# An antibody Fv against a DUF465 protein

Our target is a DUF465 domain-containing protein from a Candidatus Manganitrophaceae bacterium, and the sequence may represent just one domain of it. The site is mostly helical, with a loop at the end of the chain alongside.

Target sequence: MMTQDSNASTILREKNYRFRSLEASHLQLEETLEGFARRELLSPKEEIQKKTVQKEKLAAKDMMEEMLRRYQDTGEVNFK

Starting antibody Fv: VH: EVQLQQSGAELVKPGASVKLSCTASGFGSAFPILHWVKQRPEKGLEWIGRIFLVIGKTKYDPKFQDKATITADTSSNTAYLQLSSLTSEDTAVYYCAGSTFGPIDYWGQGTTLTVSS VL: DIQMTQSPASLSASVGETVTITCRASGNIRYNLAWYQQKQGKSPQLLVYNADVLEDGVPSRFSGSGSGTQYSLKINSLQPEDFGSYYCQHNSFDTSTFGGGTKLEIK

In silico complex, binder last:
Amino acid sequence: MMTQDSNASTILREKNYRFRSLEASHLQLEETLEGFARRELLSPKEEIQKKTVQKEKLAAKDMMEEMLRRYQDTGEVNFK
Amino acid sequence: EVQLQQSGAELVKPGASVKLSCTASGFGSAFPILHWVKQRPEKGLEWIGRIFLVIGKTKYDPKFQDKATITADTSSNTAYLQLSSLTSEDTAVYYCAGSTFGPIDYWGQGTTLTVSS
Amino acid sequence: DIQMTQSPASLSASVGETVTITCRASGNIRYNLAWYQQKQGKSPQLLVYNADVLEDGVPSRFSGSGSGTQYSLKINSLQPEDFGSYYCQHNSFDTSTFGGGTKLEIK
């Protein structure tokens, strides 16, 4: 449920600094991607970097979603 | 398995510059945040700064902003620490240390820098 | 900018004793506190993260506690391998600060 997910995010953000670190990194990666999206042409090197940033952003999101799921299933806030 | 491999010991003269390296491997799909940490003989740990390797963004402790420059080569997962205008106070072991969005839980072996006339 | 004050700077203790090391932050760090052990000639090793979570493989005689600005590492029943230096660390995504360290020596 959206309310349960929102509450879980708030609890993890307050009590688990790995979750806070993932949120901060995800935001910076998203900002980097928005920079690429504002440009009409990217070099081949820049295209590779964009793909790498996209993969890292997805990995950060997947890690946060796993932490949320584990919190919702067990109530644990302290895990790696 | 995560590993941080640092470059070898350096002996340099005062006033020179030096560039130390740290290569990360074994992080899978997540790219590390690499930190540089100074430890003078019989002294504590001092955080110099860090780099978010995948995007090249750096942050520094203000004490080191005019002494240290952190760069990276993302194609080789290597971070560099350049120290300028060396003095005897720069004689120390320099660690690279890493995390993947959590506590710093990976440490290199350290690089000994000796600044001597 | 968060400053970390660690105490004591040095500590002598005997095997079997219980010791406590403290770390105070200049502002609320919301559990973002780690503890490291450094044995002479070695790199630091993570003991505790998120204030009170033991890293895998760390003996249960180690425990962390605290909140807000005040944090502690407790070592119950000291063993010979526990002597060395201990550091607290505050680590935000952007910056990091170590405490001044505690040298734990055998008495």

The site takes in a stretch from Arg13 to Thr32, a helical face from Gln49 to Met63, and the loop from Val77 to Lys80. Target residues carry no prefix, while H: and L: mark the binder's heavy and light chains, each numbered sequentially.

Every complex here is a model, and every binding outcome is a prediction drawn from those models rather than a measurement. We compare each variant with the running best, initially the starting design.

## The helical face and CDR-H3

We begin with H:F52L, L:L33M and L:F93L together. H:Phe52, in CDR-H2, rests on Ser25 and Leu29. L:Leu33 has no steady target contact, and L:Phe93, in CDR-L3, covers Ser21, Ala24, Ser25 and Gln28.

The predicted effect is negative. H:Leu52 lies against Gln28 instead, L:Leu93 keeps only Ala24, and L:Met33 makes no lasting contact. Losing both rings may leave this helix less well covered, but we cannot single out one substitution.

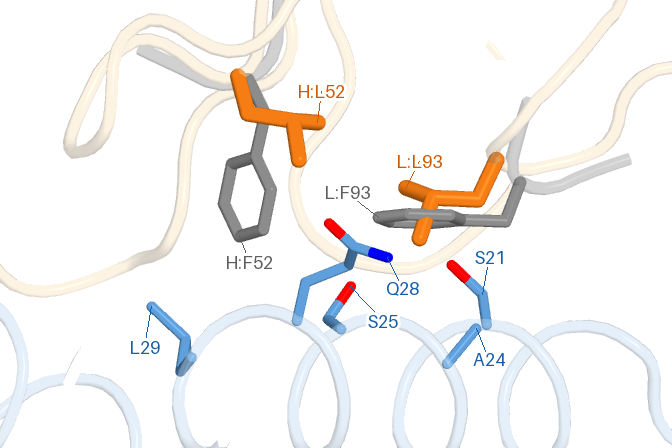
L:F93L and H:F52L beside Ser21, Ala24, Ser25, Gln28 and Leu29, with old side chains in gray, new ones in orange and target residues in blue. Each close-up shows one of several predicted models, with close polar atoms joined by dashes; some don't hold up in repeat predictions, and the text doesn't count them.

Now take H:T100D, in CDR-H3, where the threonine only grazes Arg18.

The predicted effect is positive, and this becomes the running best. H:Asp100 forms a salt bridge with Arg18 and hydrogen-bonds to it through its own backbone. Next door, H:Phe101 gains a backbone hydrogen bond to Ser21, although some contacts elsewhere drop away. A short, unbranched polar side chain may let the loop settle against the helix.

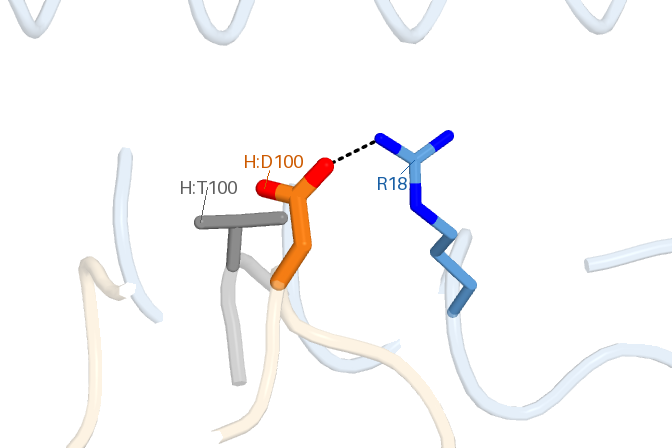
H:T100D beside Arg18.

Two positions along, H:G102F replaces a glycine that lightly brushes Tyr17 and Arg18.

Here the predicted effect is strongly negative. The ring does pack against Arg18 and Lys80, but H:Asp100 loses its backbone bond to Arg18, and H:Pro103 moves from Lys80 to Tyr17. The likely reading is that the added bulk displaces the loop.

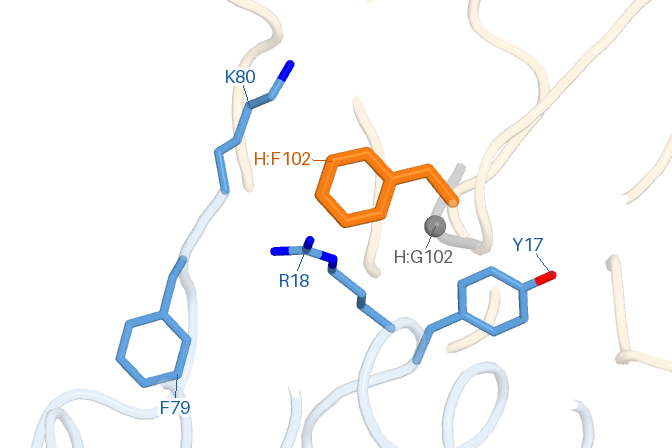
H:G102F among Tyr17, Arg18, Phe79 and Lys80.

## Around Tyr17 and Ser21

In CDR-L3, L:S92D changes a serine whose backbone hydrogen-bonds to Tyr17.

The predicted effect is neutral, so we keep the serine. The aspartate has no steady contact with the target, which suggests that this hydrogen bond contributes little by itself.

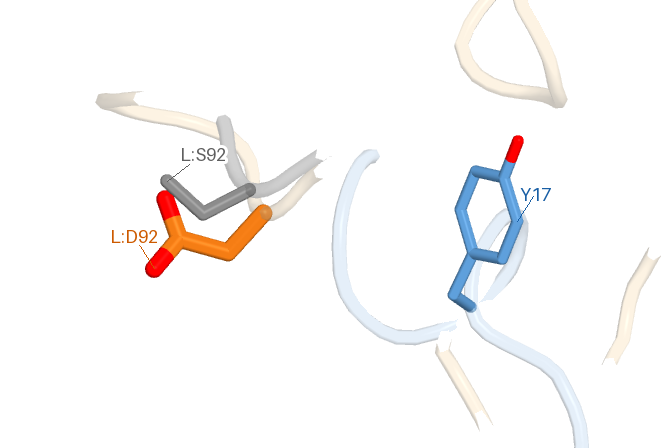
L:S92D beside Tyr17.

L:I29L swaps one hydrophobic isomer for another in CDR-L1, where the isoleucine scarcely reaches Arg20.

Again the predicted effect is neutral. Leucine is just as marginal a contact, though L:Phe93 picks up Ser21. This side chain probably lies too far from the target for its branching to matter.

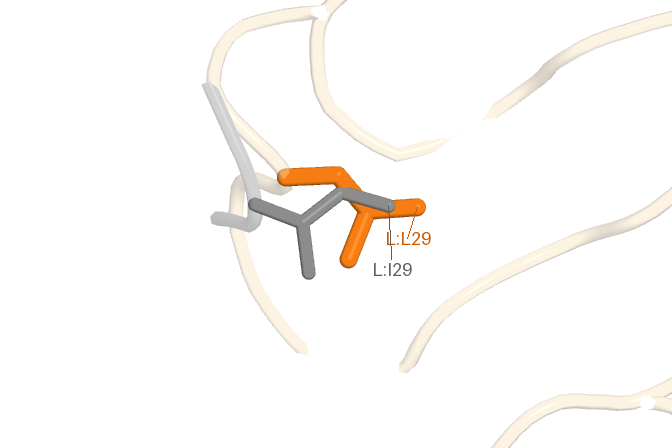
L:I29L, with no target residue near enough to be drawn.

Next come H:F52N, H:G102A and L:F93M in one variant. In the running best, H:Phe52 lies on Ser25 and Leu29, and H:Gly102 skims Tyr17 and Arg18. L:Phe93 packs against Ala24 and Ser25, with a backbone hydrogen bond to Tyr17.

Their combined predicted effect is strongly negative. The model finds no reliable placement for the binder, so we have no new contacts to read. Putting a polar group beside Leu29 or giving the glycine a side chain could be responsible, but this variant cannot separate the causes.

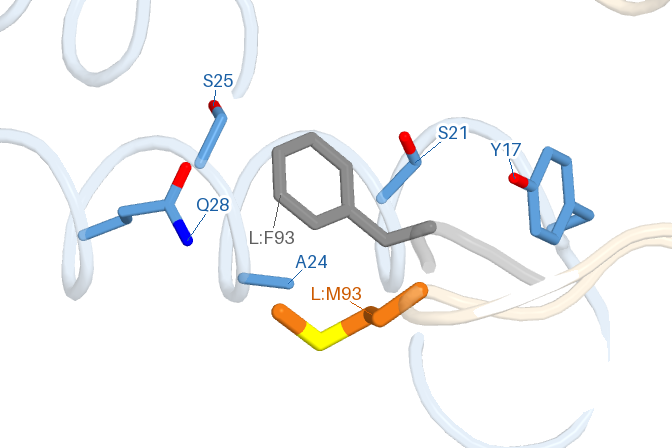
L:F93M near Tyr17, Ser21, Ala24, Ser25 and Gln28, with the variant superimposed on the earlier design's pose.

Back in CDR-H3, H:F101Y adds a hydroxyl to a ring that sits on Leu22 and Ser25. The phenylalanine's backbone also bonds to Ser21.

This has a positive predicted effect, and we carry it forward. Tyrosine keeps those contacts, packs against Met63 and hydrogen-bonds to Glu56, while H:Val54 and H:Ile55 gain packing on Val53 and Thr32, respectively. It seems to suit a spot with hydrophobic walls and a carboxylate within reach, linking the two helical stretches.

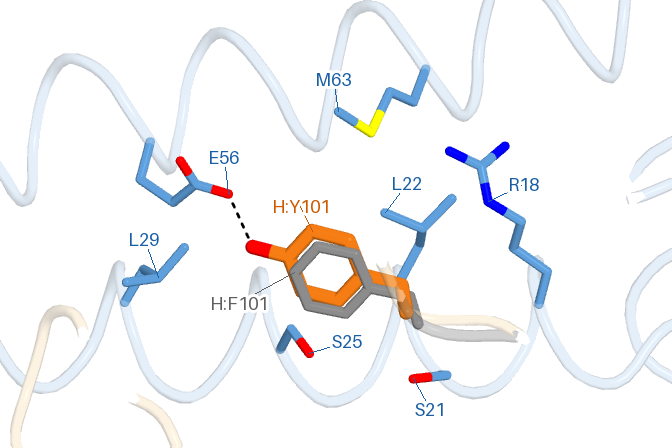
H:F101Y among Arg18, Ser21, Leu22, Ser25, Leu29, Glu56 and Met63.

## CDR-L1 and the charged edge

L:R30Q removes a positive charge. L:Arg30 forms a salt bridge with Glu14 and a backbone hydrogen bond to Arg20, but it also sits near the like charge of Arg20.

The predicted effect is neutral, and arginine stays. Glutamine makes only glancing contact with Glu14, Lys15 and Arg20, and L:Tyr49 loses its packing on Phe79. Perhaps the lost attraction and the relieved repulsion roughly cancel.

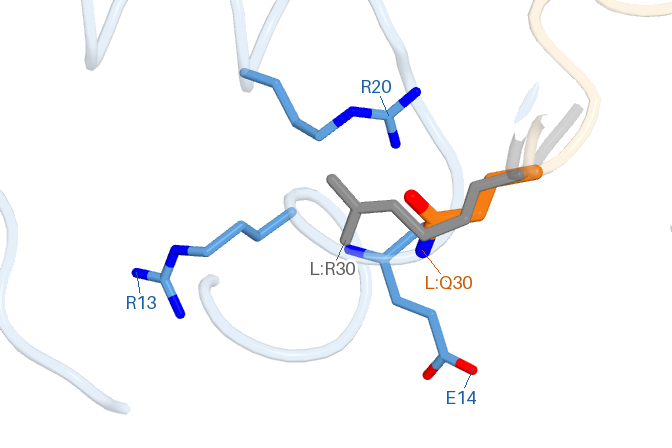
L:R30Q near Arg13, Glu14 and Arg20.

Nearby, L:N32S shortens a side chain that leans on Tyr17.

The predicted effect is positive, giving us a new running best. Serine still packs against Tyr17, and the gains appear in CDR-L2, where L:Asn50 recovers hydrogen bonds to Asn78 and the backbone of Lys15. A smaller residue plausibly lets the light chain sit more snugly around the tyrosine.

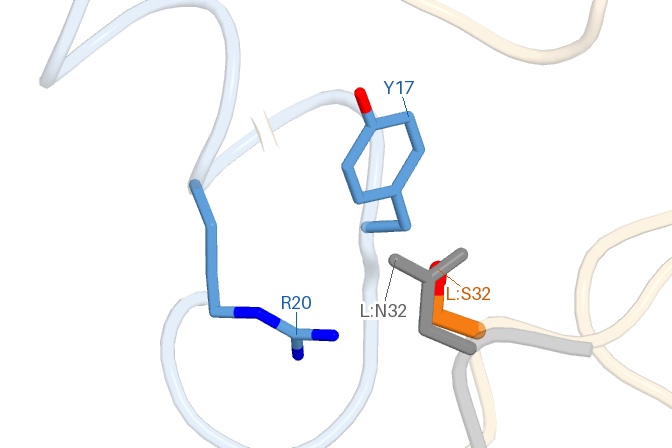
L:N32S beside Tyr17 and Arg20.

## CDR-H3 between Arg18 and Lys80

H:D100N turns a carboxylate into an amide of similar shape. The aspartate holds Arg18 through both a salt bridge and a backbone hydrogen bond.

The predicted effect is neutral, so aspartate remains. Asparagine gives up the salt bridge but keeps the backbone bond. That suggests the earlier gain over threonine owes more to shape and backbone placement than to charge.

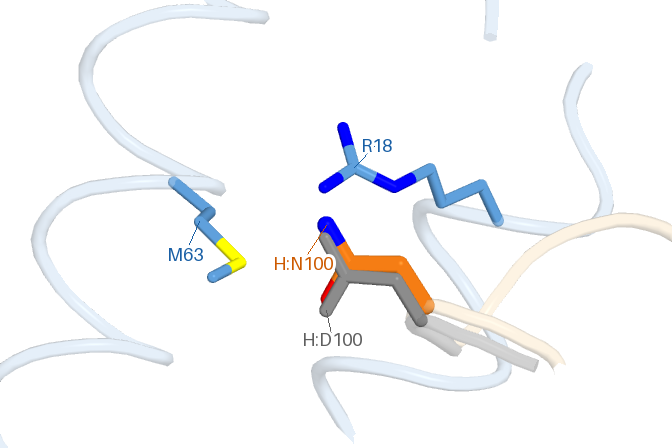
H:D100N near Arg18 and Met63.

With H:G102L we return to the glycine that makes only faint contact with Tyr17 and Arg18.

For this variant the predicted effect is negative. Leucine packs against Arg18 and H:Tyr101 gains a hydrogen bond to Ser25, but the backbone bonds from H:Asp100 to Arg18 and from H:Tyr101 to Ser21 both disappear. As with phenylalanine, a side chain here appears to push its neighbors out of position.

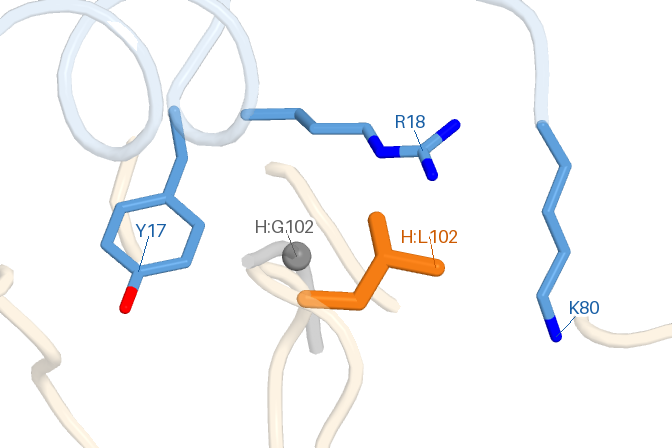
H:G102L among Tyr17, Arg18 and Lys80.

One residue further on, H:P103Y replaces a proline that rests against Lys80.

The predicted effect comes out neutral, and proline stays. Tyrosine packs on Tyr17 instead, and L:Tyr49 loses a hydrogen bond to the Lys80 backbone. This looks like a trade between contacts of similar worth.

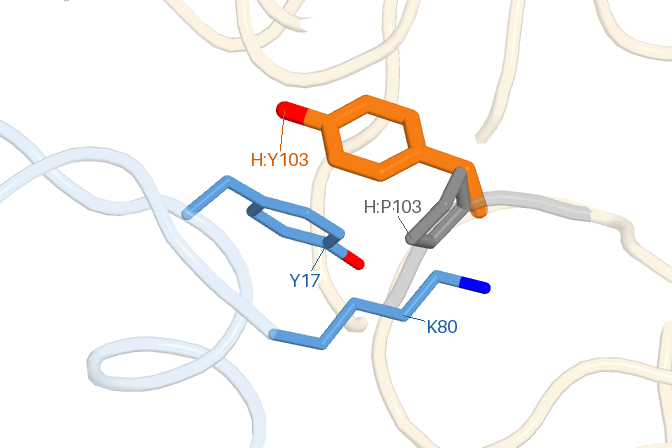
H:P103Y near Tyr17 and Lys80.

## Across both chains

L:F93S removes the ring that spreads over Ser21, Ala24, Ser25 and Gln28.

Its predicted effect is neutral, and we retain phenylalanine. Serine hardly reaches Tyr17 and Ala24, while H:Phe52 takes up contact with Gln28 and may partly compensate. Notice that a broad contact need not be an essential one.

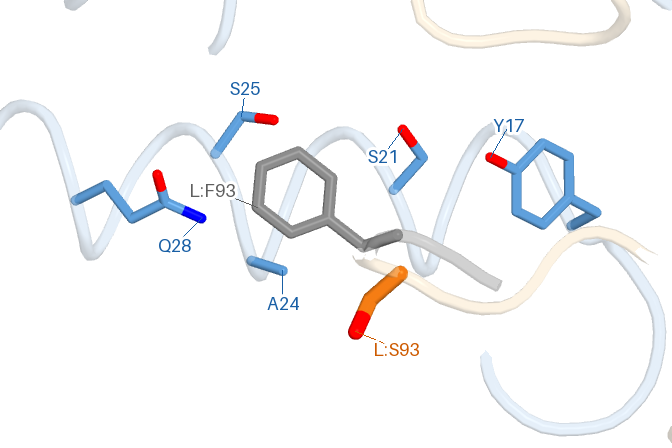
L:F93S near Tyr17, Ser21, Ala24, Ser25 and Gln28.

Consider H:P32L, H:D100E and L:S32F together. H:Pro32, in CDR-H1, just brushes Glu56. H:Asp100 has its salt bridge and backbone bond to Arg18, and L:Ser32 sits against Tyr17.

The predicted effect is strongly negative. H:Leu32 packs on Glu56, and L:Phe32 spreads across Lys15, Asn16, Tyr17 and Arg20, but H:Glu100 is left barely in contact with Arg18. The H:Tyr101 bond to Glu56 and the L:Arg30 salt bridge to Glu14 are also lost. The larger side chains may crowd a close fit, though we cannot apportion the blame.

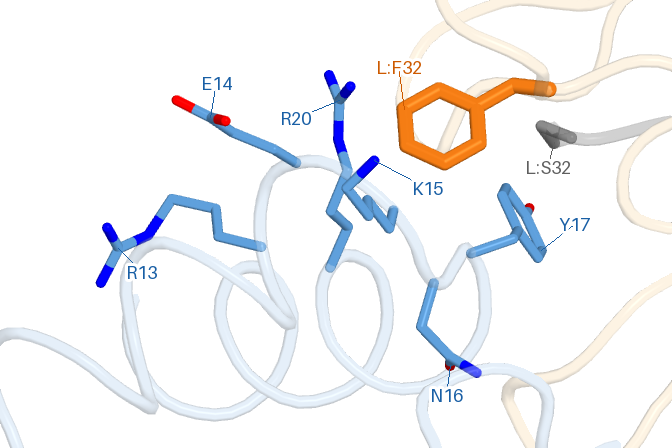
L:S32F among Arg13, Glu14, Lys15, Asn16, Tyr17 and Arg20.

Now we see L:F93M alone, again replacing the ring on Ser21, Ala24, Ser25 and Gln28.

By itself it has a neutral predicted effect and is not kept. Methionine lies along Tyr17, Arg20, Ser21 and Ala24, and H:Phe52 once more picks up Gln28. This position seems tolerant, which points toward the heavy-chain substitutions as the likelier trouble in both combinations that changed it.

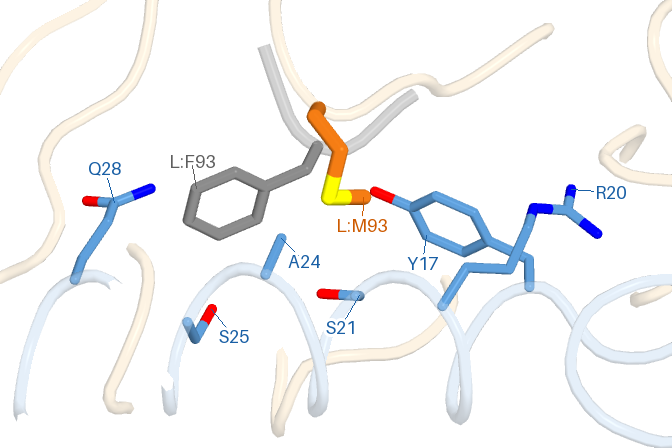
L:F93M near Tyr17, Arg20, Ser21, Ala24, Ser25 and Gln28.

At the base of CDR-H3, H:D105E lengthens an acid that forms a salt bridge with Lys80.

The predicted effect is neutral here too, so aspartate stays. Glutamate keeps the bridge and adds packing on Lys80, while H:Pro103 loses its own. The flexible lysine can presumably meet either acid.

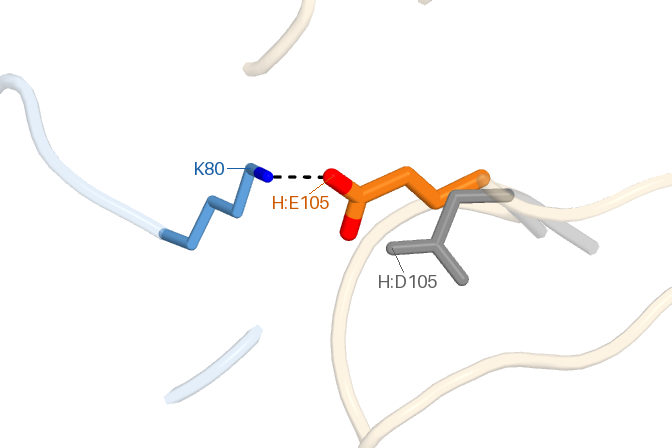
H:D105E beside Lys80.

L:R30K keeps the positive charge in CDR-L1. The arginine packs on Glu14 and Arg20, with its salt bridge to the first and its backbone bond and like-charge clash with the second.

We find a neutral predicted effect and keep arginine. Lysine preserves the bridge and backbone bond and avoids the close approach of like charges, but L:Asn50 and L:Asp52 lose their hydrogen bonds to Asn78. Taken with glutamine, this suggests an accommodating position for long polar side chains.

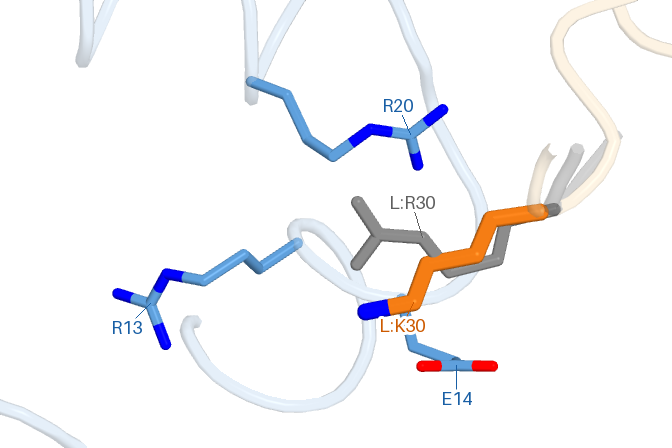
L:R30K near Arg13, Glu14 and Arg20.

H:I33F, H:V54P and L:V53A arrive together. H:Ile33, in CDR-H1, has no steady target contact. H:Val54, in CDR-H2, packs on Thr52, Val53 and Glu56 and has a backbone hydrogen bond to Gln49. L:Val53, in CDR-L2, rests on Asn78.

The predicted effect is positive, and all three are carried forward. H:Phe33 grazes Ser21 and Ser25, H:Pro54 keeps only Glu56, and L:Ala53 still meets Asn78. Elsewhere, H:Ile55 gains packing on Gln28 and H:Tyr101 on Ser21. These contacts do not readily explain the gain. Proline might stiffen its loop, but no substitution can claim the credit alone.

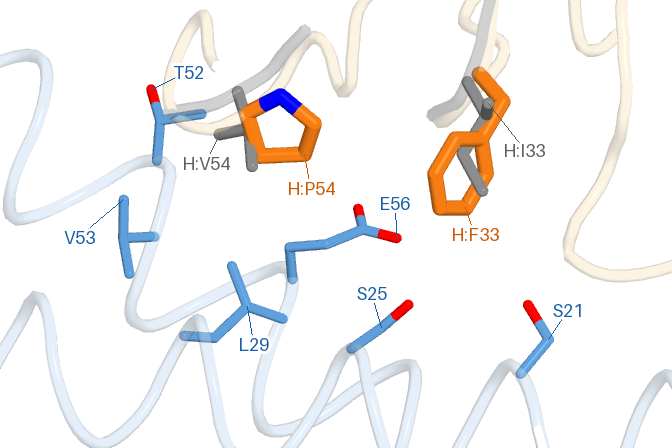
H:V54P and H:I33F near Ser21, Ser25, Leu29, Thr52, Val53 and Glu56.

## The interface as a whole

That variant is the best design overall. It carries H:I33F, H:V54P, H:T100D, H:F101Y, L:N32S and L:V53A. Its predicted binding is far better than that of the starting design, and its interface is modeled with confidence.

Final design: VH: EVQLQQSGAELVKPGASVKLSCTASGFGSAFPFLHWVKQRPEKGLEWIGRIFLPIGKTKYDPKFQDKATITADTSSNTAYLQLSSLTSEDTAVYYCAGSDYGPIDYWGQGTTLTVSS VL: DIQMTQSPASLSASVGETVTITCRASGNIRYSLAWYQQKQGKSPQLLVYNADALEDGVPSRFSGSGSGTQYSLKINSLQPEDFGSYYCQHNSFDTSTFGGGTKLEIK

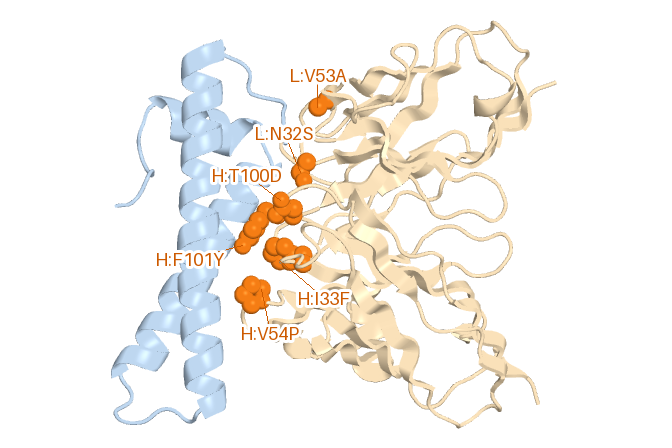
The whole final complex, with the target in pale blue, the binder in pale orange and side chains that differ from the start as orange spheres.

So what does this target want? In CDR-H3, the predictions favor a short polar residue at H:100, aspartate or asparagine, with its backbone bonded to Arg18. They favor tyrosine at H:101, packing on Leu22 and Met63 and bonding to Glu56, and glycine at H:102. Either acid serves at H:105, opposite Lys80.

On the light chain, they favor a small residue at L:32 against Tyr17, with L:Asn50 bonding to Asn78 and the backbone of Lys15 and Tyr17. Phenylalanine at H:52, over Ser25 and Leu29, seems worth keeping, although it is never changed alone. Likewise, H:Phe33, H:Pro54 and L:Ala53 are supported only as a set. There is more freedom at L:29, L:30, L:92, L:93 and H:103.

What the predictions disfavor most clearly is bulk at H:102 and, less certainly, larger side chains at H:100 and L:32. Extra packing there appears not to repay the hydrogen bonds lost around it.